Changing a minibinder against an Acinetobacter hydrolase

The surface we are looking at is a largely hydrophobic patch of strands and loops, with an exposed strand edge and charged residues around its rim. It belongs to an MBL fold metallo-hydrolase from Acinetobacter, and an 89-residue minibinder covers it. Every structure and every effect on binding described here is computed, not measured.

The target sequence: MLKYLLKAPEAGWAAASPAQATVENLKIRYLGTAGFILSDQHRTVVLDPFISRPSLWQTFTQPLLSDPALVKRYISKADEVLIGHAHYDHILDAPEVCKQTGARLIGSQATLMYGRSAGLSEQQMLETKGRETIDCGKWQVVGLPSIHGKALFGRVPLPGDMTTPPPYPPKFHHLRHGQVFNWWIHTGKLSVVHIDSADFIRIAVKPRGLARGYKAA

The starting binder: MALILIHVKFENGPIRIYVPVVIDKGDDILETLEELAEVLEEVTGIKLKVEQKDNIVTLTSSDNPNLELKIDTKTGKVVSSKGFTVIIV

This is the structural model for those sequences.
Amino acid sequence: MLKYLLKAPEAGWAAASPAQATVENLKIRYLGTAGFILSDQHRTVVLDPFISRPSLWQTFTQPLLSDPALVKRYISKADEVLIGHAHYDHILDAPEVCKQTGARLIGSQATLMYGRSAGLSEQQMLETKGRETIDCGKWQVVGLPSIHGKALFGRVPLPGDMTTPPPYPPKFHHLRHGQVFNWWIHTGKLSVVHIDSADFIRIAVKPRGLARGYKAA
Amino acid sequence: MALILIHVKFENGPIRIYVPVVIDKGDDILETLEELAEVLEEVTGIKLKVEQKDNIVTLTSSDNPNLELKIDTKTGKVVSSKGFTVIIV
């Protein structure tokens, strides 16, 4: 039960083929929670990779570790990793993806603080304040500050920012959400808007209502 | 579980906008469409609202009466779409 509350790819998702679609040569693959891979012949962009998926017991009692073999199994290539917010269920595996693929980590100050604690160089990271256009090869990306992140009046778990690198490996409470972004991604032919899902955050705030989140088949 | 891709056709641009939306058993469809409406309003500037009547959740716009998306919360099926193209994967 507890390990399924986090929608672990091996427990539920891997047993059913991951949801995937191709529109106008853009491949869209769902990784669970708020995680996606967007790719075409020019670029591969990963959003909120959460593959390792510790159980709730491990999450609350132990430092959080990426599983390099799982990350490699599900994410073999990436040019950029975009992080909507720096809670563990969005950001945990981002540094490992970046280490394995050479991808650039893009996000808020909080996102970059975790990247620093994980050992990513400044050359491999880019902070955005939002609404600026970021060139990603032939693609362009804009971080849209999320209204959801401000509207919850302290109902969001683990609020606040990270202004210094957290411990590494972190415990879940070291990872604060920071600035929340939805991502507006332009491939030249089409746009994708990634909603940095509030459903999982709301699940964490409502312990008895955890069934509202994403559920593996 | 369904990956729903919403192709939005707006008068202010030729660029197609796709929003990946994951709907799973037990998901709150009203909340999902409220999030969709908020992000689409930010991207497009078009005012969107979401209402639920019985088990039907409806996304509409006061700015564009030709925009409508209706989803049955009991079945998860799209019962009406105007100005939206829904692709179910």
């Amino acid at each position: 039960m507890l390990k399924y509350l986090l929608k672990a790819p091996e427990a539920g998702w891997a047993a059913a083929s991951p949801a995937q679609a191709t529109v106008e040569n853009l491949k869209i693959r769902y990784l669970g929670t708020a995680g996606f891979i967007l790719s075409d012949q020019h670029r591969t962009v990963v959003l909120d990779p959460f593959i390792s998926r510790p159980s709730l017991w491990q999450t609350f009692t132990q430092p959080l570790l990426s599983d390099p073999a799982l990350v490699k199994r599900y994410i073999s290539k990436a040019d950029e990793v975009l992080i909507g917010h720096a809670h563990y269920d969005h950001i945990l595996d981002a540094p490992e993806v970046c280490k394995q693929t050479g991808a650039r980590l893009i996000g808020s100050q909080a996102t970059l603080m975790y990247g620093r604690s994980a050992g990513l160089s400044e050359q491999q990271m880019l902070e955005t304040k939002g609404r600026e256009t970021i060139d990603c090869g032939k693609w362009q990306v804009v971080g849209l500050p999320s209204i959801h992140g401000k509207a919850l009046f302290g109902r969001v778990p683990l609020p606040g920012d990270m202004t210094t690198p957290p411990p590494y490996p972190p415990k879940f409470h070291h990872l604060r959400h920071g600035q929340v972004f939805n991502w507006w991604i332009h491939t030249g032919k089409l746009s994708v808007v990634h909603i940095d899902s509030a459903d999982f955050i709301r699940i964490a705030v409502k312990p008895r209502g955890l069934a509202r989140g994403y559920k593996a088949a | 579980m369904a990956l729903i891709l919403i192709h939005v056709k707006f008068e202010n641009g030729p660029i197609r906008i796709y929003v990946p939306v994951v709907i799973d058993k037990g998901d709150d469809i009203l909340e999902t469409l409220e999030e969709l409406a908020e992000v689409l309003e930010e991207v497009t500037g078009i005012k969107l609202k979401v209402e639920q009547k019985d088990n039907i959740v409806t996304l509409t716009s006061s700015d564009n009466p030709n925009l409508e998306l209706k989803i049955d919360t009991k079945t998860g099926k799209v019962v009406s779409s105007k100005g939206f193209t829904v692709i179910i994967v």

The binder lays its second strand along that edge, with R16 and Y18 making backbone hydrogen bonds to the target strand carrying S191 and V193. Binder L3, L5, P20 and V22 cover target I28, Y30 and F36, while the binder's first helix rests against target W184 and I195.

We begin with I15K, in a binder loop, and get a better predicted binder. The isoleucine only grazes target S191, and the lysine finds no lasting partner, but the binder shifts and its E35 meets target S197. Lysine may simply suit an exposed position better than a greasy side chain does. We keep the change.

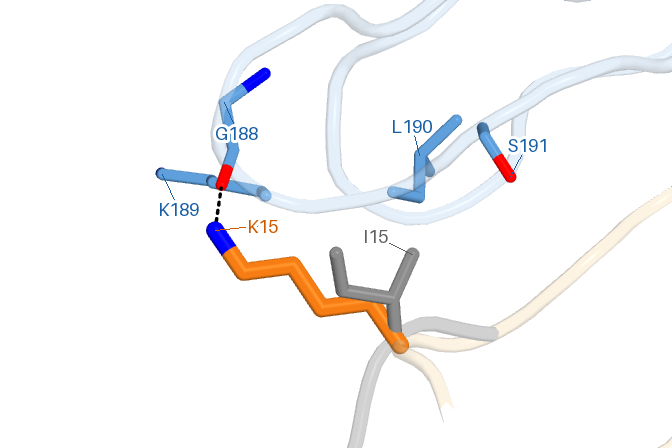
I15K near target K189, L190 and S191, with the old side chain in gray, the new one in orange and target residues in blue. Each close-up shows one of several predicted models, with close polar atoms joined by dashes; a bond that most other predictions lack is treated as absent in the text.

D24M, in another loop, leaves the prediction about level. The aspartate brushes target L210 and R212, whereas the methionine leans on target Y30. That extra hydrophobic contact brings no clear benefit, so D24 stays.

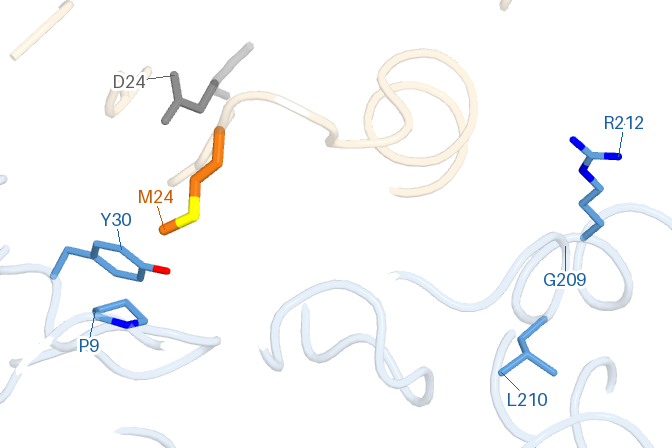
D24M with target Y30, L210 and R212.

The mutant L5Y+I17Q comes out far behind in the prediction. L5, on the first strand, had rested on target I28, and I17, on the second, had skimmed target S191 and V193. Now the binder cannot be placed reliably. A bulky ring or a polar amide could disturb these strands, but we cannot separate the changes, and both are dropped.

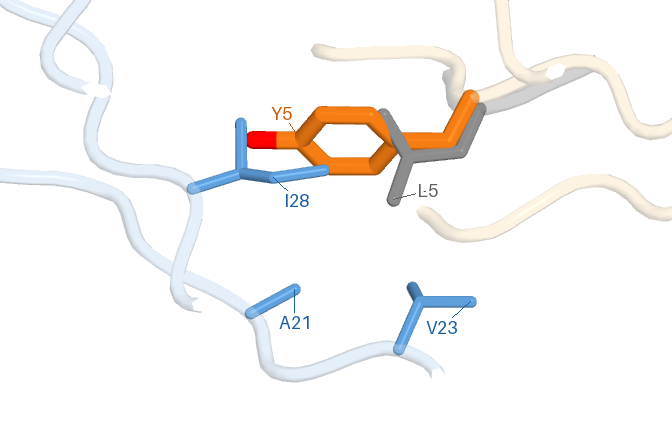
L5Y among target A21, V23 and I28.

At the binder's C-terminus, V89Q makes a poorer predicted binder. Like valine, glutamine lies against target A19 and Q20, and it even adds a hydrogen bond to the Q20 backbone. Meanwhile binder I17 gains target V193, and binder E35 loses target S197. Perhaps the new bond does not repay the cost of stripping water from an amide. Valine stays.

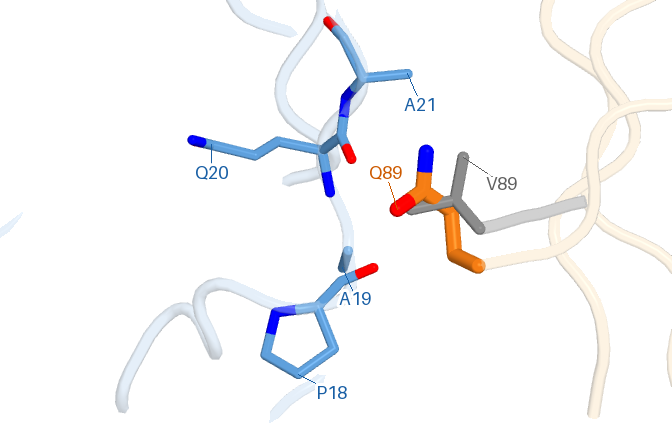
V89Q beside target A19, Q20 and A21.

With R16D+Y18L, the design comes out ahead in the prediction. Loop position 16 gives up its salt bridge to target E24, and strand position 18 its hydrogen bond to the same residue, yet the backbone pairing survives. The leucine keeps the tyrosine's contact with target V23 and trades target L190 for I28, a plausible fit for an aliphatic side chain. Binder H7 now reaches L190, while binder K15 lies against target K189 and hydrogen-bonds to the backbone of target T187. Neither change can take the credit alone, and both join I15K in the best design so far.

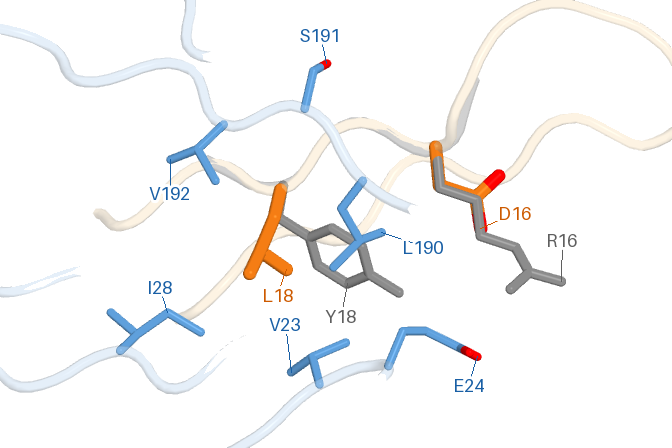
R16D+Y18L with target V23, E24, I28 and L190.

Turning to the first helix, E35H+V43I is neither a better nor a poorer predicted binder. The histidine retains the glutamate's contacts with target N182 and I195, adds a hydrogen bond to target S146 and touches target H148. The isoleucine keeps target W184 and reaches L144, but binder V39 lets go of target V193. The added contacts yield no net gain, and neither change is kept.

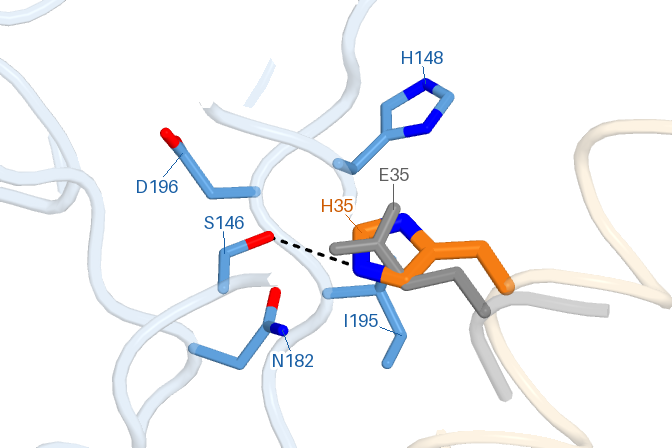
E35H amid target S146, H148, N182 and I195.

D16E lengthens a loop side chain by one carbon, and it falls behind in the prediction. The backbone bond to target S191 holds, but the glutamate touches target L190 and brings its charge close to target E24. Binder H7 loses L190, and binder K15 loses target T187 and K189. Repulsion from the longer reach is a likely reason, so we stay with aspartate.

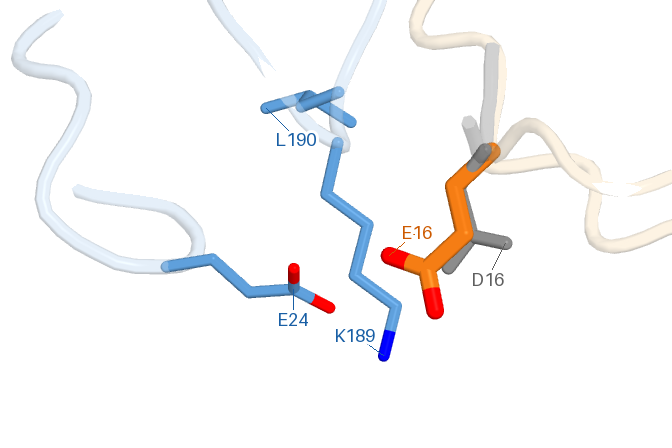
D16E next to target E24, K189 and L190.

A2K, on the first strand, gives us a better predicted binder. Neither alanine nor lysine holds on to the target, and as the pose adjusts, binder H7 and I17 lose target L190 and V193, respectively. The contacts do not explain this gain. A2K becomes part of the best design so far.

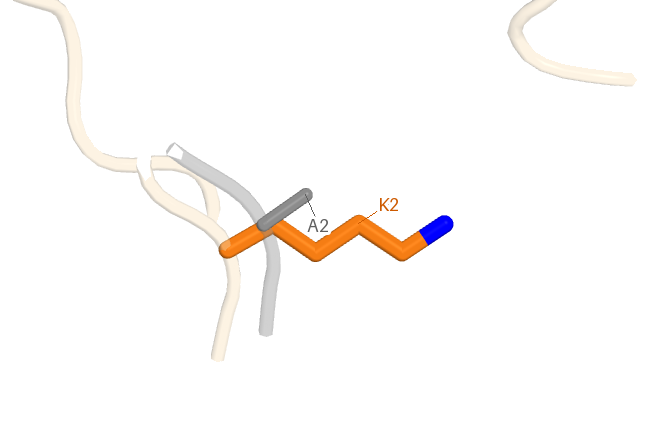
A2K, with no target residue near enough to draw.

The pair E11P+I88V is a much poorer predicted binder. Position 11 lies in a loop and position 88 in the last strand, and neither engages the target before or after. Still, the binder moves: its D16 and V39 pick up target L190 and N182, while its K15 loses target T187, K189 and L190. The damage looks indirect, and the pair is discarded.

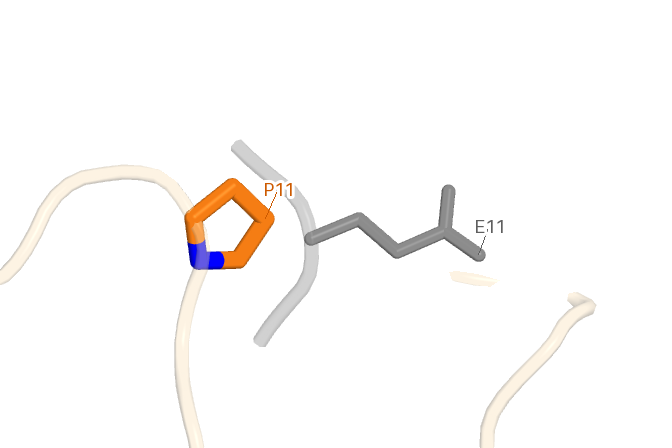
E11P, with the old binder laid onto the new pose and no target residue close enough to draw.

V22P, in the second strand, lands far behind in the prediction. Proline keeps valine's contact with target Y30 and adds F36, and binder E35 gains hydrogen bonds to target S146 and N182. But binder K15 again comes away from its target loop. Proline restricts the backbone and lacks an amide hydrogen, so it may distort the strand. We retain valine.

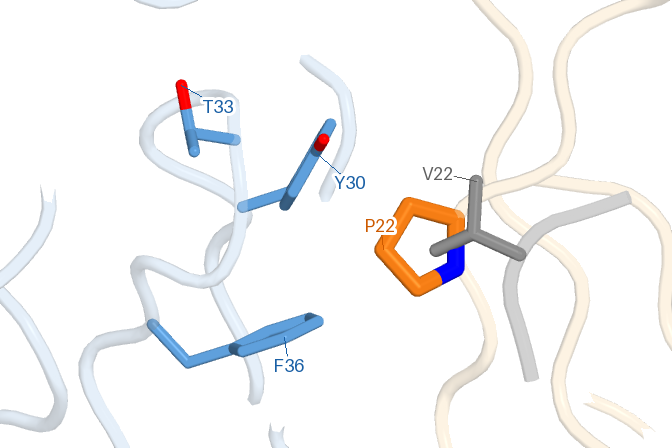
V22P facing target Y30, T33 and F36.

Taken alone, I88V makes essentially no difference to the prediction, and it is not carried forward. Neither side chain has a lasting target contact. This points to E11P as the trouble in the earlier pair, perhaps through a constrained loop, although that change is not tested by itself.

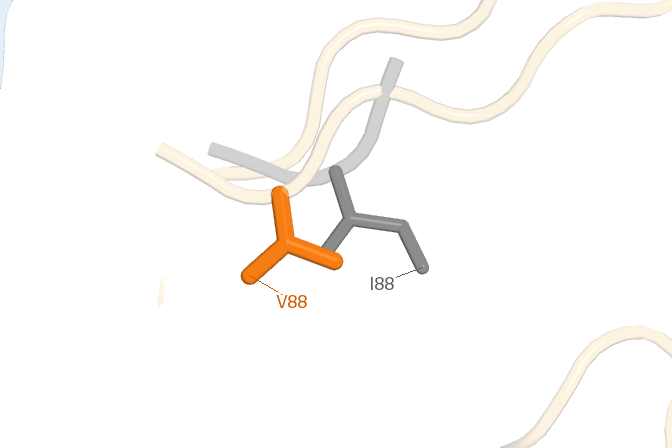
I88V, with no target residue within drawing distance.

Shortening an acid in the first helix, E31D, ends in a predicted tie. Both versions lack a steady partner on the target, and the charge is unchanged. E31 remains.

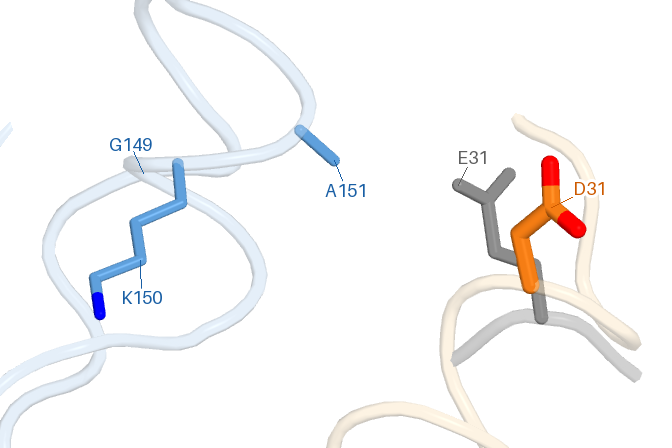
E31D with target G149, K150 and A151.

Back on the second strand, L18S yields a far poorer predicted binder. Serine preserves the backbone bonds to target S191 and V193 but loses leucine's contacts with target V23 and I28, and binder K15 slips off its loop too. Backbone pairing apparently needs hydrophobic cover beside it. Leucine stays.

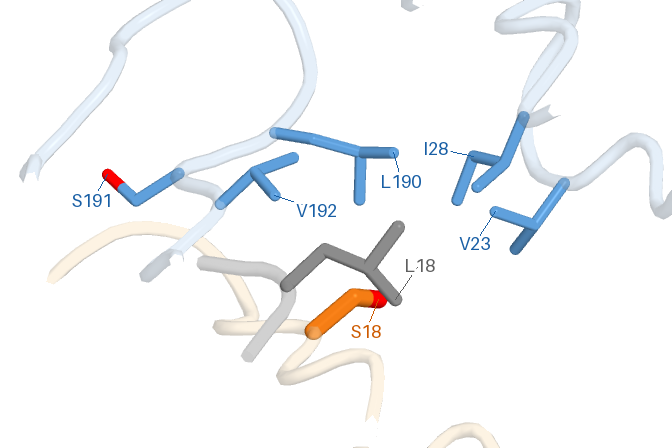
L18S near target V23, I28 and S191.

D16S drops far behind in the prediction. Serine makes the same backbone bond to target S191 as aspartate, yet binder L5 loses target I28 and binder K15 loses its bond to target T187. The local contacts do not explain so large an effect, though aspartate may help set the loop's shape. It is retained.

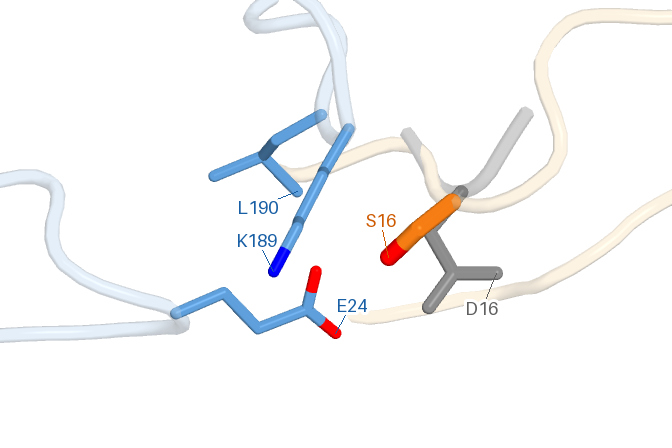
D16S alongside target E24, K189 and L190.

With I17R+K25R we get a much poorer predicted binder, and no trustworthy placement on the target. Strand residue I17 had only light contact with target S191 and V193, and loop residue K25 had none that lasted. Putting a charge on the pairing strand seems more disruptive than exchanging one basic residue for another, but the pair cannot settle that. Neither is kept.

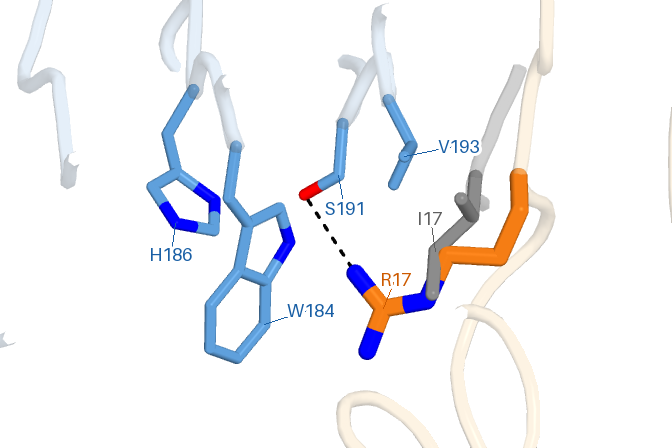
I17R with target W184, H186, S191 and V193.

The best design overall is therefore A2K+I15K+R16D+Y18L, a far better predicted binder than the start, with a confidently modelled interface.

Its sequence: MKLILIHVKFENGPKDILVPVVIDKGDDILETLEELAEVLEEVTGIKLKVEQKDNIVTLTSSDNPNLELKIDTKTGKVVSSKGFTVIIV

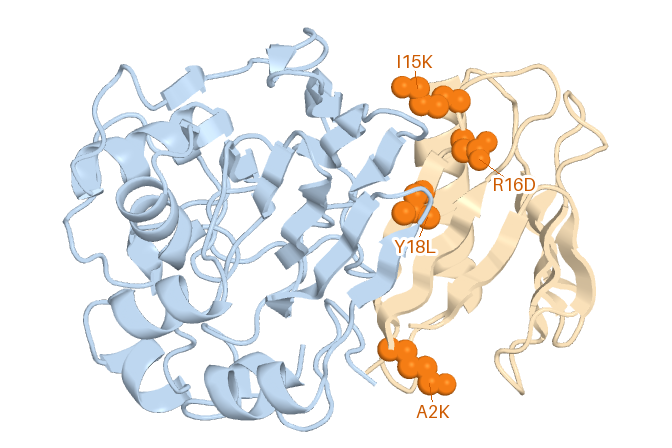
The whole final complex, with the target pale blue, the binder pale orange and the side chains that differ from the start as orange spheres.

So what does this target want? The predictions favor a binder whose backbone at positions 16 and 18 pairs with target S191 and V193, with hydrophobic side chains alongside. Binder L18 covers target V23 and I28, L5 also meets I28, L3 and P20 cover F36, and V22 rests on Y30. From the helix, binder V39 and V43 cover target W184, V193 and I195, and binder E42 forms a salt bridge with target R131.

At the rim, they favor lysine at binder position 15, against the target loop from T187 to L190, aspartate over glutamate or serine at 16, and valine over glutamine at 89. Lysine at 2 helps without any steady contact. They disfavor a small polar residue at 18 and proline at 22, and, less certainly because the changes come in pairs, proline at 11, tyrosine at 5 and polar or charged residues at 17. In these predictions, preserving the strand pairing, its hydrophobic cover and the neighbouring loop matters more than adding contacts.